Scientist: The target is a ribosomal subunit interface protein from Sphingobacteriaceae, possibly one domain of it.

Its sequence is: MTIQVNTDNHIDGKEDFASYIKDLFNEKLKRFDSHVTRIEVHLSDENAGRGGSDDKKCNIEARIENHDPIFASATSNEMHVAISDALQKIKTGIDRVLDKIKN

The starting minibinder, of 70 residues, is: DREARRRRLEFELARLRARAASLFNLIMSMLRQGKRGSPKGKREIFRIYDKEQELIQQERAVRRQLRRLQ

This is the structural model for those sequences.
């Protein structure tokens, strides 16, 4: 599968971090390689928000063969937690789609 | 009793968050040192990530308990 990572301008060291996230997602989503063609990850740091503390966001889009894309997102005070939550959600979403195809 | 239990859980949550953040900072430090550039360095980074995930799961459990006290 192809993995693309996009970070916004507020994330320090974004090239090294994006490469790390790409490697991480390749490793953690490896079991879906036969069905998932593309993963897009969007990381943002929304520090301009005035209502609340959850300003780190991770959005994931997964393109699955012969199915509409699926999406997952998470927010947190900490970017690594937002990523963790979003990754778990997209894994669950992919599993649900693959279970439906097998029926 | 309920208030004391809530304070204990809040303290434990803070400890878990600090420990997970320390592991994430360690990963970032290893990235700055170029450790991702070798298979051995990659494996070490992923091992630290897995430990961080264990702590995040424990945080989720503590947060669930705190919600039940409210």

Where do they meet?

Colleague: At a mostly helical site spanning target residues Asp16 to Lys28 and Glu78 to Gln88, which the binder faces with two helices and their connecting loop. All structures and binding outcomes here are computed, with no experiment behind them.

Scientist: Taking the start as our working design, what does I45V+R60V do?

Colleague: It is predicted to weaken binding greatly and is dropped. In the binder's second helix, Val45 keeps isoleucine's contact with target Tyr20, but Val60 loses arginine's hydrogen bond to target Ser84 and salt bridge to Asp85. Either edit could be responsible.

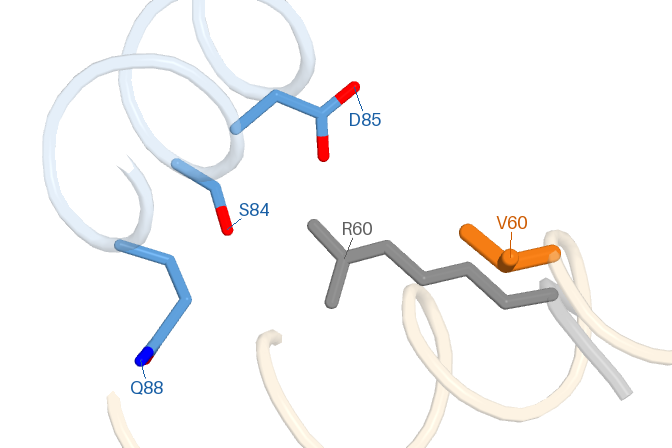
R60V beside target Ser84, Asp85 and Gln88, with the old side chain gray, the new orange and target residues blue. Only one of the repeated predictions is pictured each time, with dashes for its possible hydrogen bonds; the text counts only contacts that most of the models share.

Scientist: What about R17E+R36L+E52K?

Colleague: Predicted binding hardly changes, so the working design stays. Position 17, in the first helix, loses only glancing contacts. In the loop, Leu36 still lies against target Ser19, Tyr20 and Asp23, without arginine's salt bridge. Lys52, in the second helix, keeps glutamate's hydrogen bond to target His80 and adds one to Ser84, perhaps compensating.

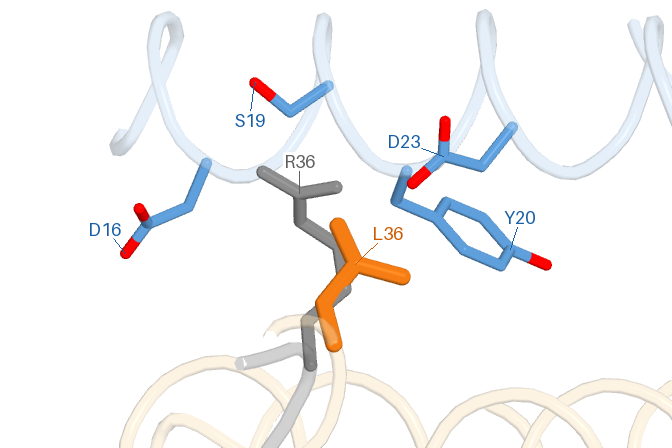
R36L beside target Asp16, Ser19, Tyr20 and Asp23.

Scientist: And A4G?

Colleague: It is predicted to be harmless, but isn't kept. Neither residue engages the target from this early part of the first helix.

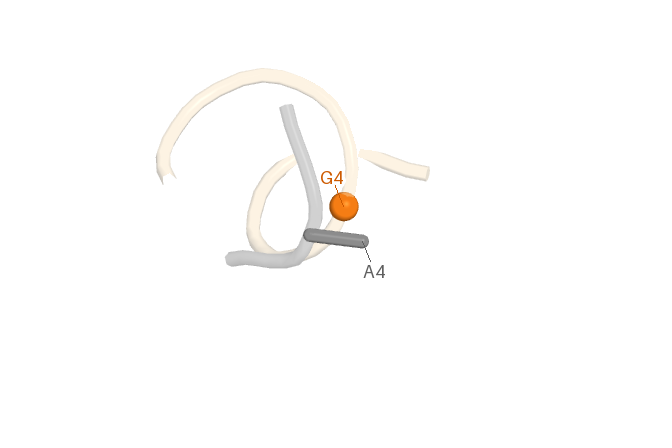
A4G, with no target residue close enough to draw.

Scientist: How does E52V+R60K fare?

Colleague: It is a predicted loss and is discarded. Val52 touches target His80 but cannot replace glutamate's hydrogen bond. Lys60 retains the salt bridge to target Asp85 while losing the bond to Ser84. The missing hydrogen bonds may matter together.

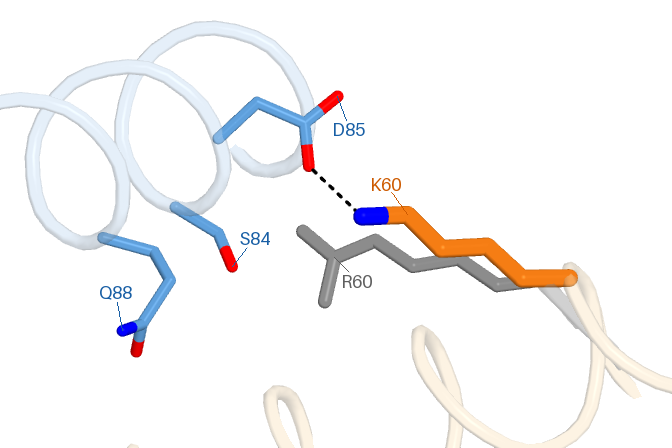
R60K beside target Ser84, Asp85 and Gln88.

Scientist: What happens with F24A+F46K+D50G?

Colleague: That design is predicted to impair binding severely and is dropped. Binder Phe24, in the first helix, normally rests on target Phe17 and His80. In the second, Phe46 covers target Asp23, Leu24 and Glu27, and Asp50 pairs with target Lys28. The edited binder cannot be placed reliably, plausibly because so much aromatic packing disappears along with a charge pair.

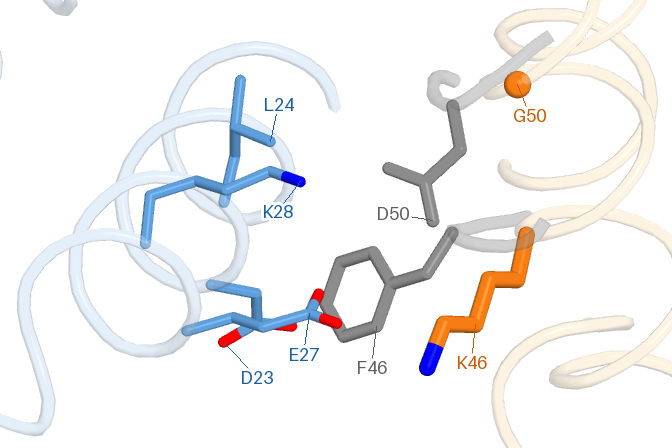
F46K+D50G beside target Asp23, Leu24, Glu27 and Lys28.

Scientist: And R36L+Y49Q+I56A?

Colleague: The predicted effect is neutral, and none is kept. Leu36 loses target Asp23. In the second helix, Gln49 preserves tyrosine's contact with target Leu24 and hydrogen-bonds to Lys28, while the small Ala56 gives up target Val81. Binder Gln53 also releases target Ser84, but new links from binder Gln57 and Arg63 to target Gln88 and Asp85, respectively, may offset the losses.

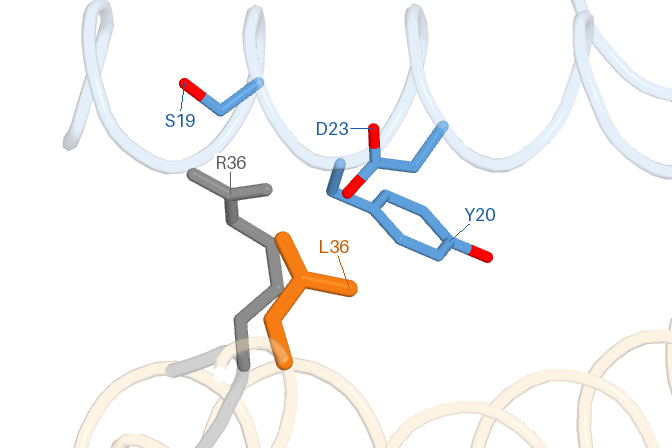
R36L beside target Ser19, Tyr20 and Asp23.

Scientist: What does E52Q do alone?

Colleague: Little, by prediction, so it is left out. Glutamine stays against target His80 without glutamate's hydrogen bond, suggesting that this bond alone is dispensable.

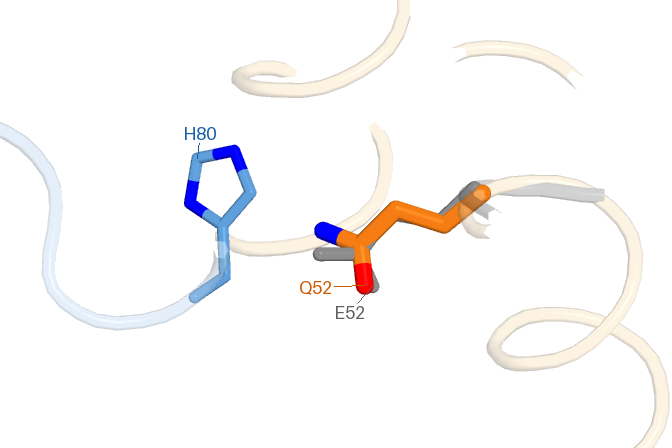
E52Q beside target His80.

Scientist: How about F46M?

Colleague: It is predicted to be harmless, though phenylalanine stays. Methionine keeps target Leu24 and trades Asp23 and Glu27 for Tyr20, while binder Lys42 loses its salt bridge to target Asp23. A flexible hydrophobic chain apparently substitutes for the ring.

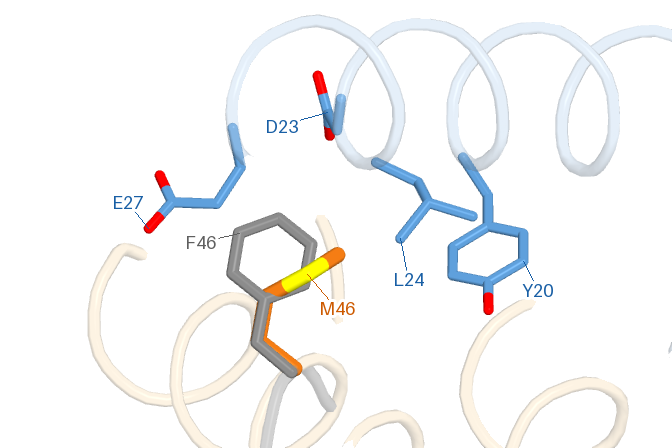
F46M beside target Tyr20, Asp23, Leu24 and Glu27.

Scientist: And L31V?

Colleague: This edit is predicted to strengthen binding and enters the working design. In the first helix, valine keeps leucine's contact with target Tyr20 and also meets Asp16. Its compact, branched shape may fit this surface better.

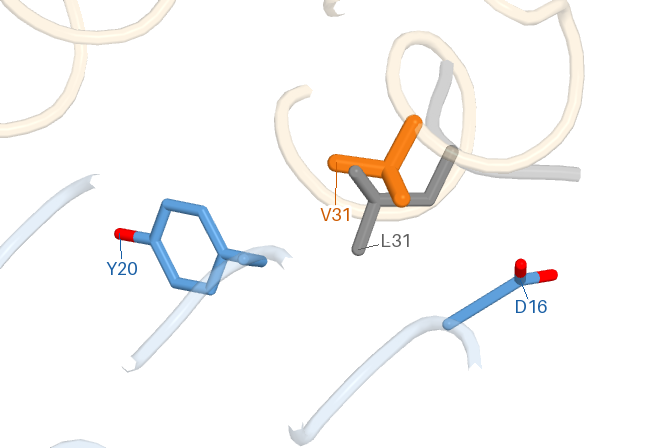
L31V beside target Asp16 and Tyr20.

Scientist: What comes of Y49E+R60A?

Colleague: There is no clear predicted gain or loss, and neither is adopted. Glu49 still touches target Leu24 and turns tyrosine's packing against Lys28 into a salt bridge. Ala60 forfeits the bridge to target Asp85, and binder Gln53 switches its hydrogen bond from target Ser84 to Gln88. One charge pair may replace the other.

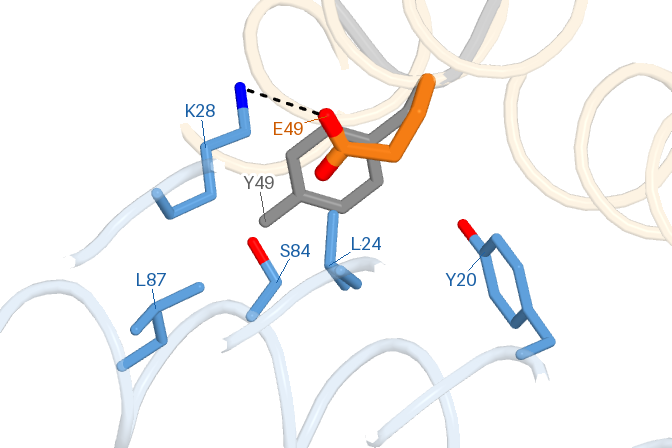
Y49E beside target Tyr20, Leu24, Lys28, Ser84 and Leu87.

Scientist: What about Q53D+E59M?

Colleague: The pair is predicted to improve binding, so both second-helix edits are carried forward. Asp53 hydrogen-bonds to target Ser84 as glutamine does, and Met59 grazes target Val81 where glutamate has no lasting contact. Elsewhere, binder Arg17 settles against target Glu78, while binder Tyr49 gains a hydrogen bond to target Ser84 and binder Ile56 packs against that serine. Closer seating may explain the gain, but neither edit can be credited alone.

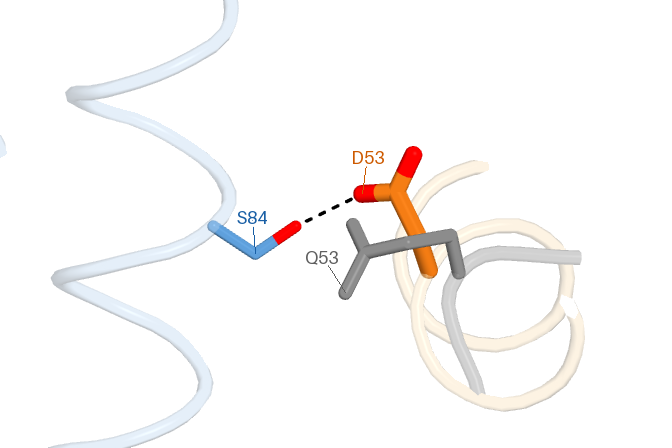
Q53D beside target Ser84.

Scientist: And A61T?

Colleague: Predicted binding holds level, and alanine stays. This second-helix position makes no persistent target contact with either side chain.

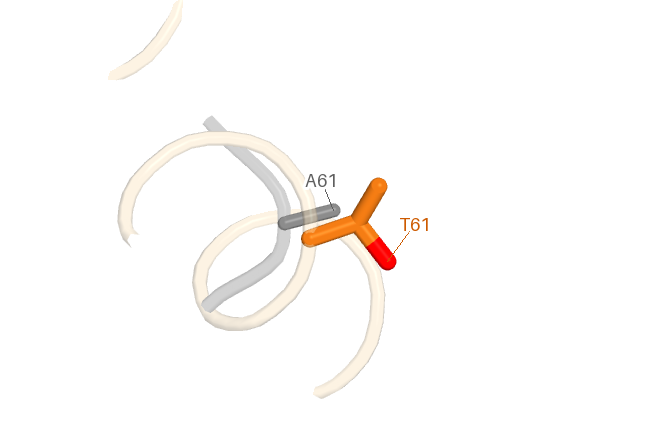
A61T, with no target residue close enough to draw.

Scientist: How does A21R fare?

Colleague: It is predicted to make little difference and isn't kept. Alanine, in the first helix, only brushes target His80, whereas arginine forms a salt bridge with Glu78 in a target loop. The cost of pulling those charges from water may cancel the benefit.

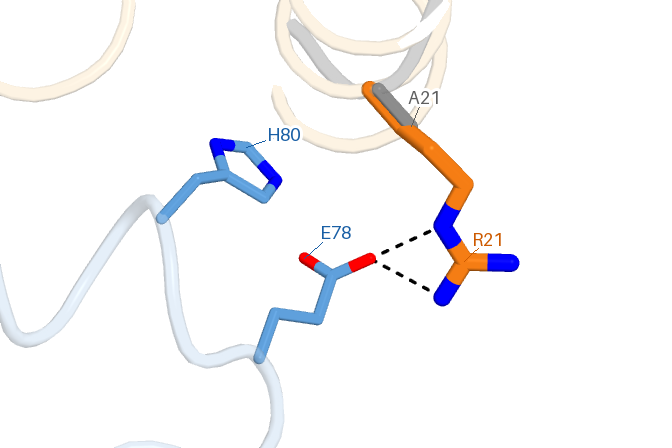
A21R beside target Glu78 and His80.

Scientist: What does I56V do?

Colleague: This one is predicted to be harmless, leaving the working design unchanged. Both side chains sit against target Val81 and Ser84, so isoleucine's extra carbon seems unnecessary.

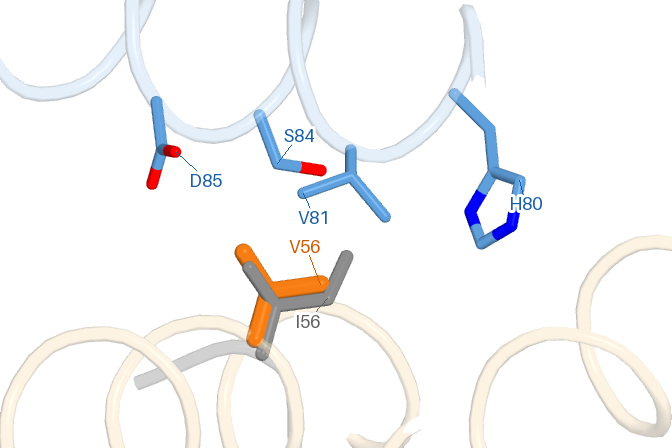
I56V beside target His80, Val81, Ser84 and Asp85.

Scientist: And I27V+F46A+E52D?

Colleague: A large predicted loss rules that design out. In the working design, first-helix Ile27 contacts target Tyr20, Phe46 covers the patch around target Leu24, and Glu52 bonds to target His80. With all three shortened, no dependable arrangement emerges. Both designs lacking a sizable hydrophobic residue at 46 fare badly, which implicates that position without isolating it.

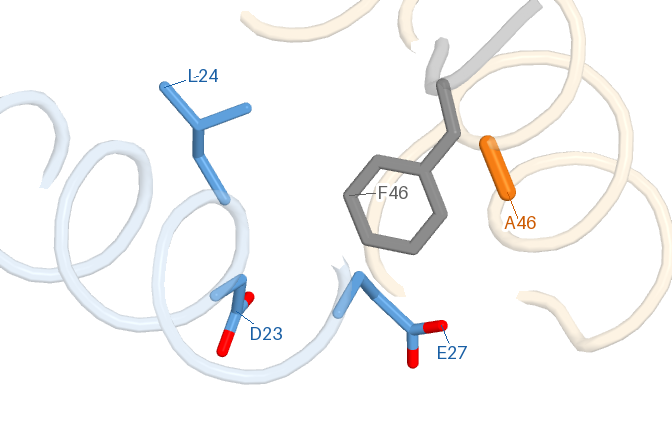
F46A beside target Asp23, Leu24 and Glu27.

Scientist: What about Y49V?

Colleague: It is predicted to be harmful and is dropped. Valine touches target Tyr20 but loses tyrosine's packing with Leu24 and Lys28 and its bond to Ser84. Binder Met28 replaces Ile45 against target Tyr20, and binder Asp53 pairs with target Lys28. Reach may matter, since the longer glutamine and glutamate both retain target Leu24.

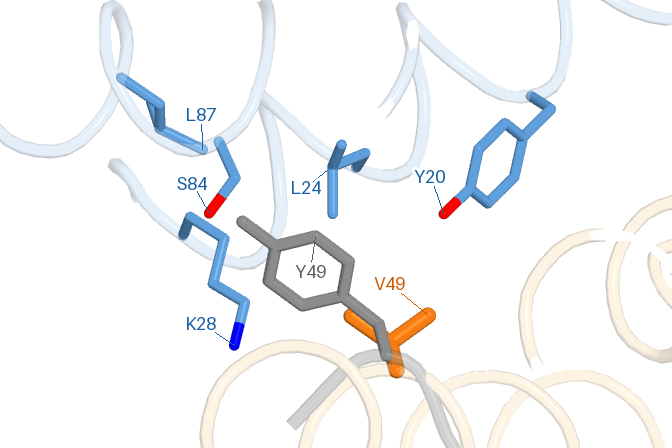
Y49V beside target Tyr20, Leu24, Lys28, Ser84 and Leu87.

Scientist: What happens with K42R+Y49Q+E52H?

Colleague: Together they are predicted to be helpful, and all join the working design. In the second helix, Arg42 forms a salt bridge with target Asp23, which lysine by now only skims. Gln49 gives up target Lys28 and Ser84, keeps Leu24 and hydrogen-bonds to Tyr20. His52 retains the bond to target His80 and adds packing. Binder Arg36 also gains hydrogen bonds to the side chain and backbone of target Ser19, while binder Val31 loses target Asp16. Better polar pairing may be the reason, though each edit's share is unknown.

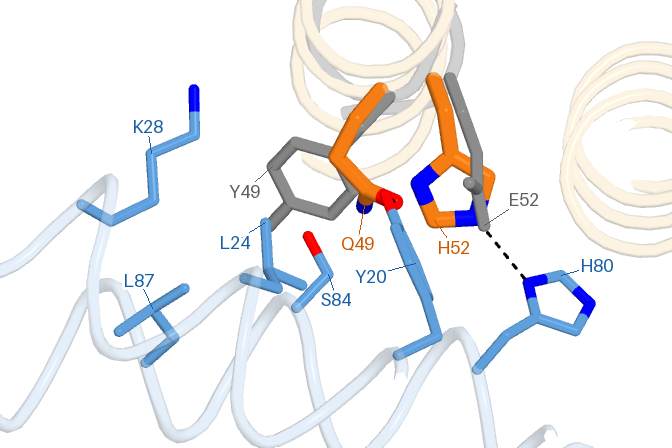
Y49Q+E52H beside target Tyr20, Leu24, Lys28, His80, Ser84 and Leu87.

Scientist: And A20L?

Colleague: It is predicted to weaken binding, so alanine stays. This first-helix position scarcely reaches target His80, and leucine adds only a faint touch on Val81. At target Ser84, binder Ile56 loses its packing while binder Gln49 gains a hydrogen bond. The contacts don't clearly explain the loss.

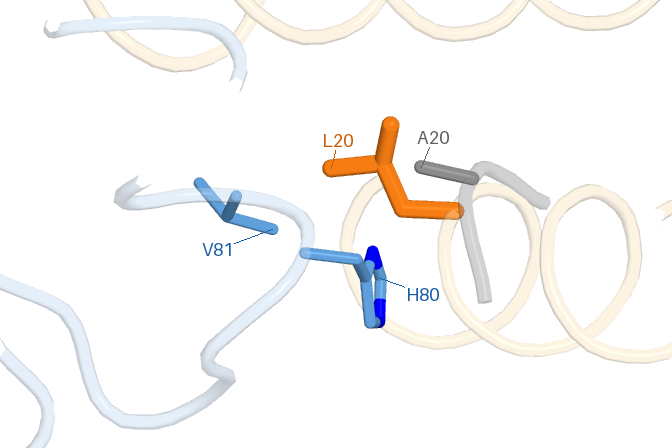
A20L beside target His80 and Val81.

Scientist: Which design is best overall?

Colleague: The one carrying L31V+K42R+Y49Q+E52H+Q53D+E59M. It is a large predicted gain over the start, with a confidently modelled interface.

Its sequence is: DREARRRRLEFELARLRARAASLFNLIMSMVRQGKRGSPKGRREIFRIQDKHDELIQQMRAVRRQLRRLQ

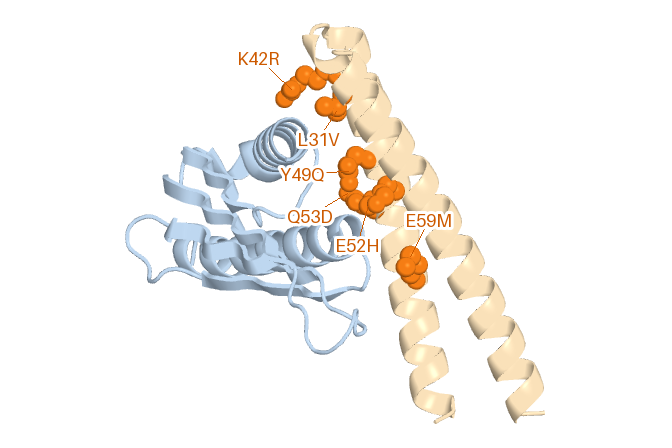
The final complex, with the target pale blue, the binder pale orange and side chains that differ from the start as orange spheres.

Scientist: So what does this target want from a binder?

Colleague: The predictions favor hydrophobic cover over target Phe17, Tyr20 and Leu24, supplied by binder Phe24, Ile27, Met28, a compact Val31, Ile45, and phenylalanine or methionine at 46. Isoleucine or valine at 56 covers target Val81.

Around that core they favor polar partners: binder Arg36 and Arg42 for target Asp23, binder Asp50 for target Lys28, and hydrogen bonds from binder Gln49, His52 and Asp53 to target Tyr20, His80 and Ser84, respectively.

On the binder, they disfavor valine at 49, leucine at 20, and trimming several contacts at once when Phe46 is among them. Replacing Arg60 calls for care, since two of the three combinations doing so are predicted losses, while an extra salt bridge from position 21 brings no clear predicted gain.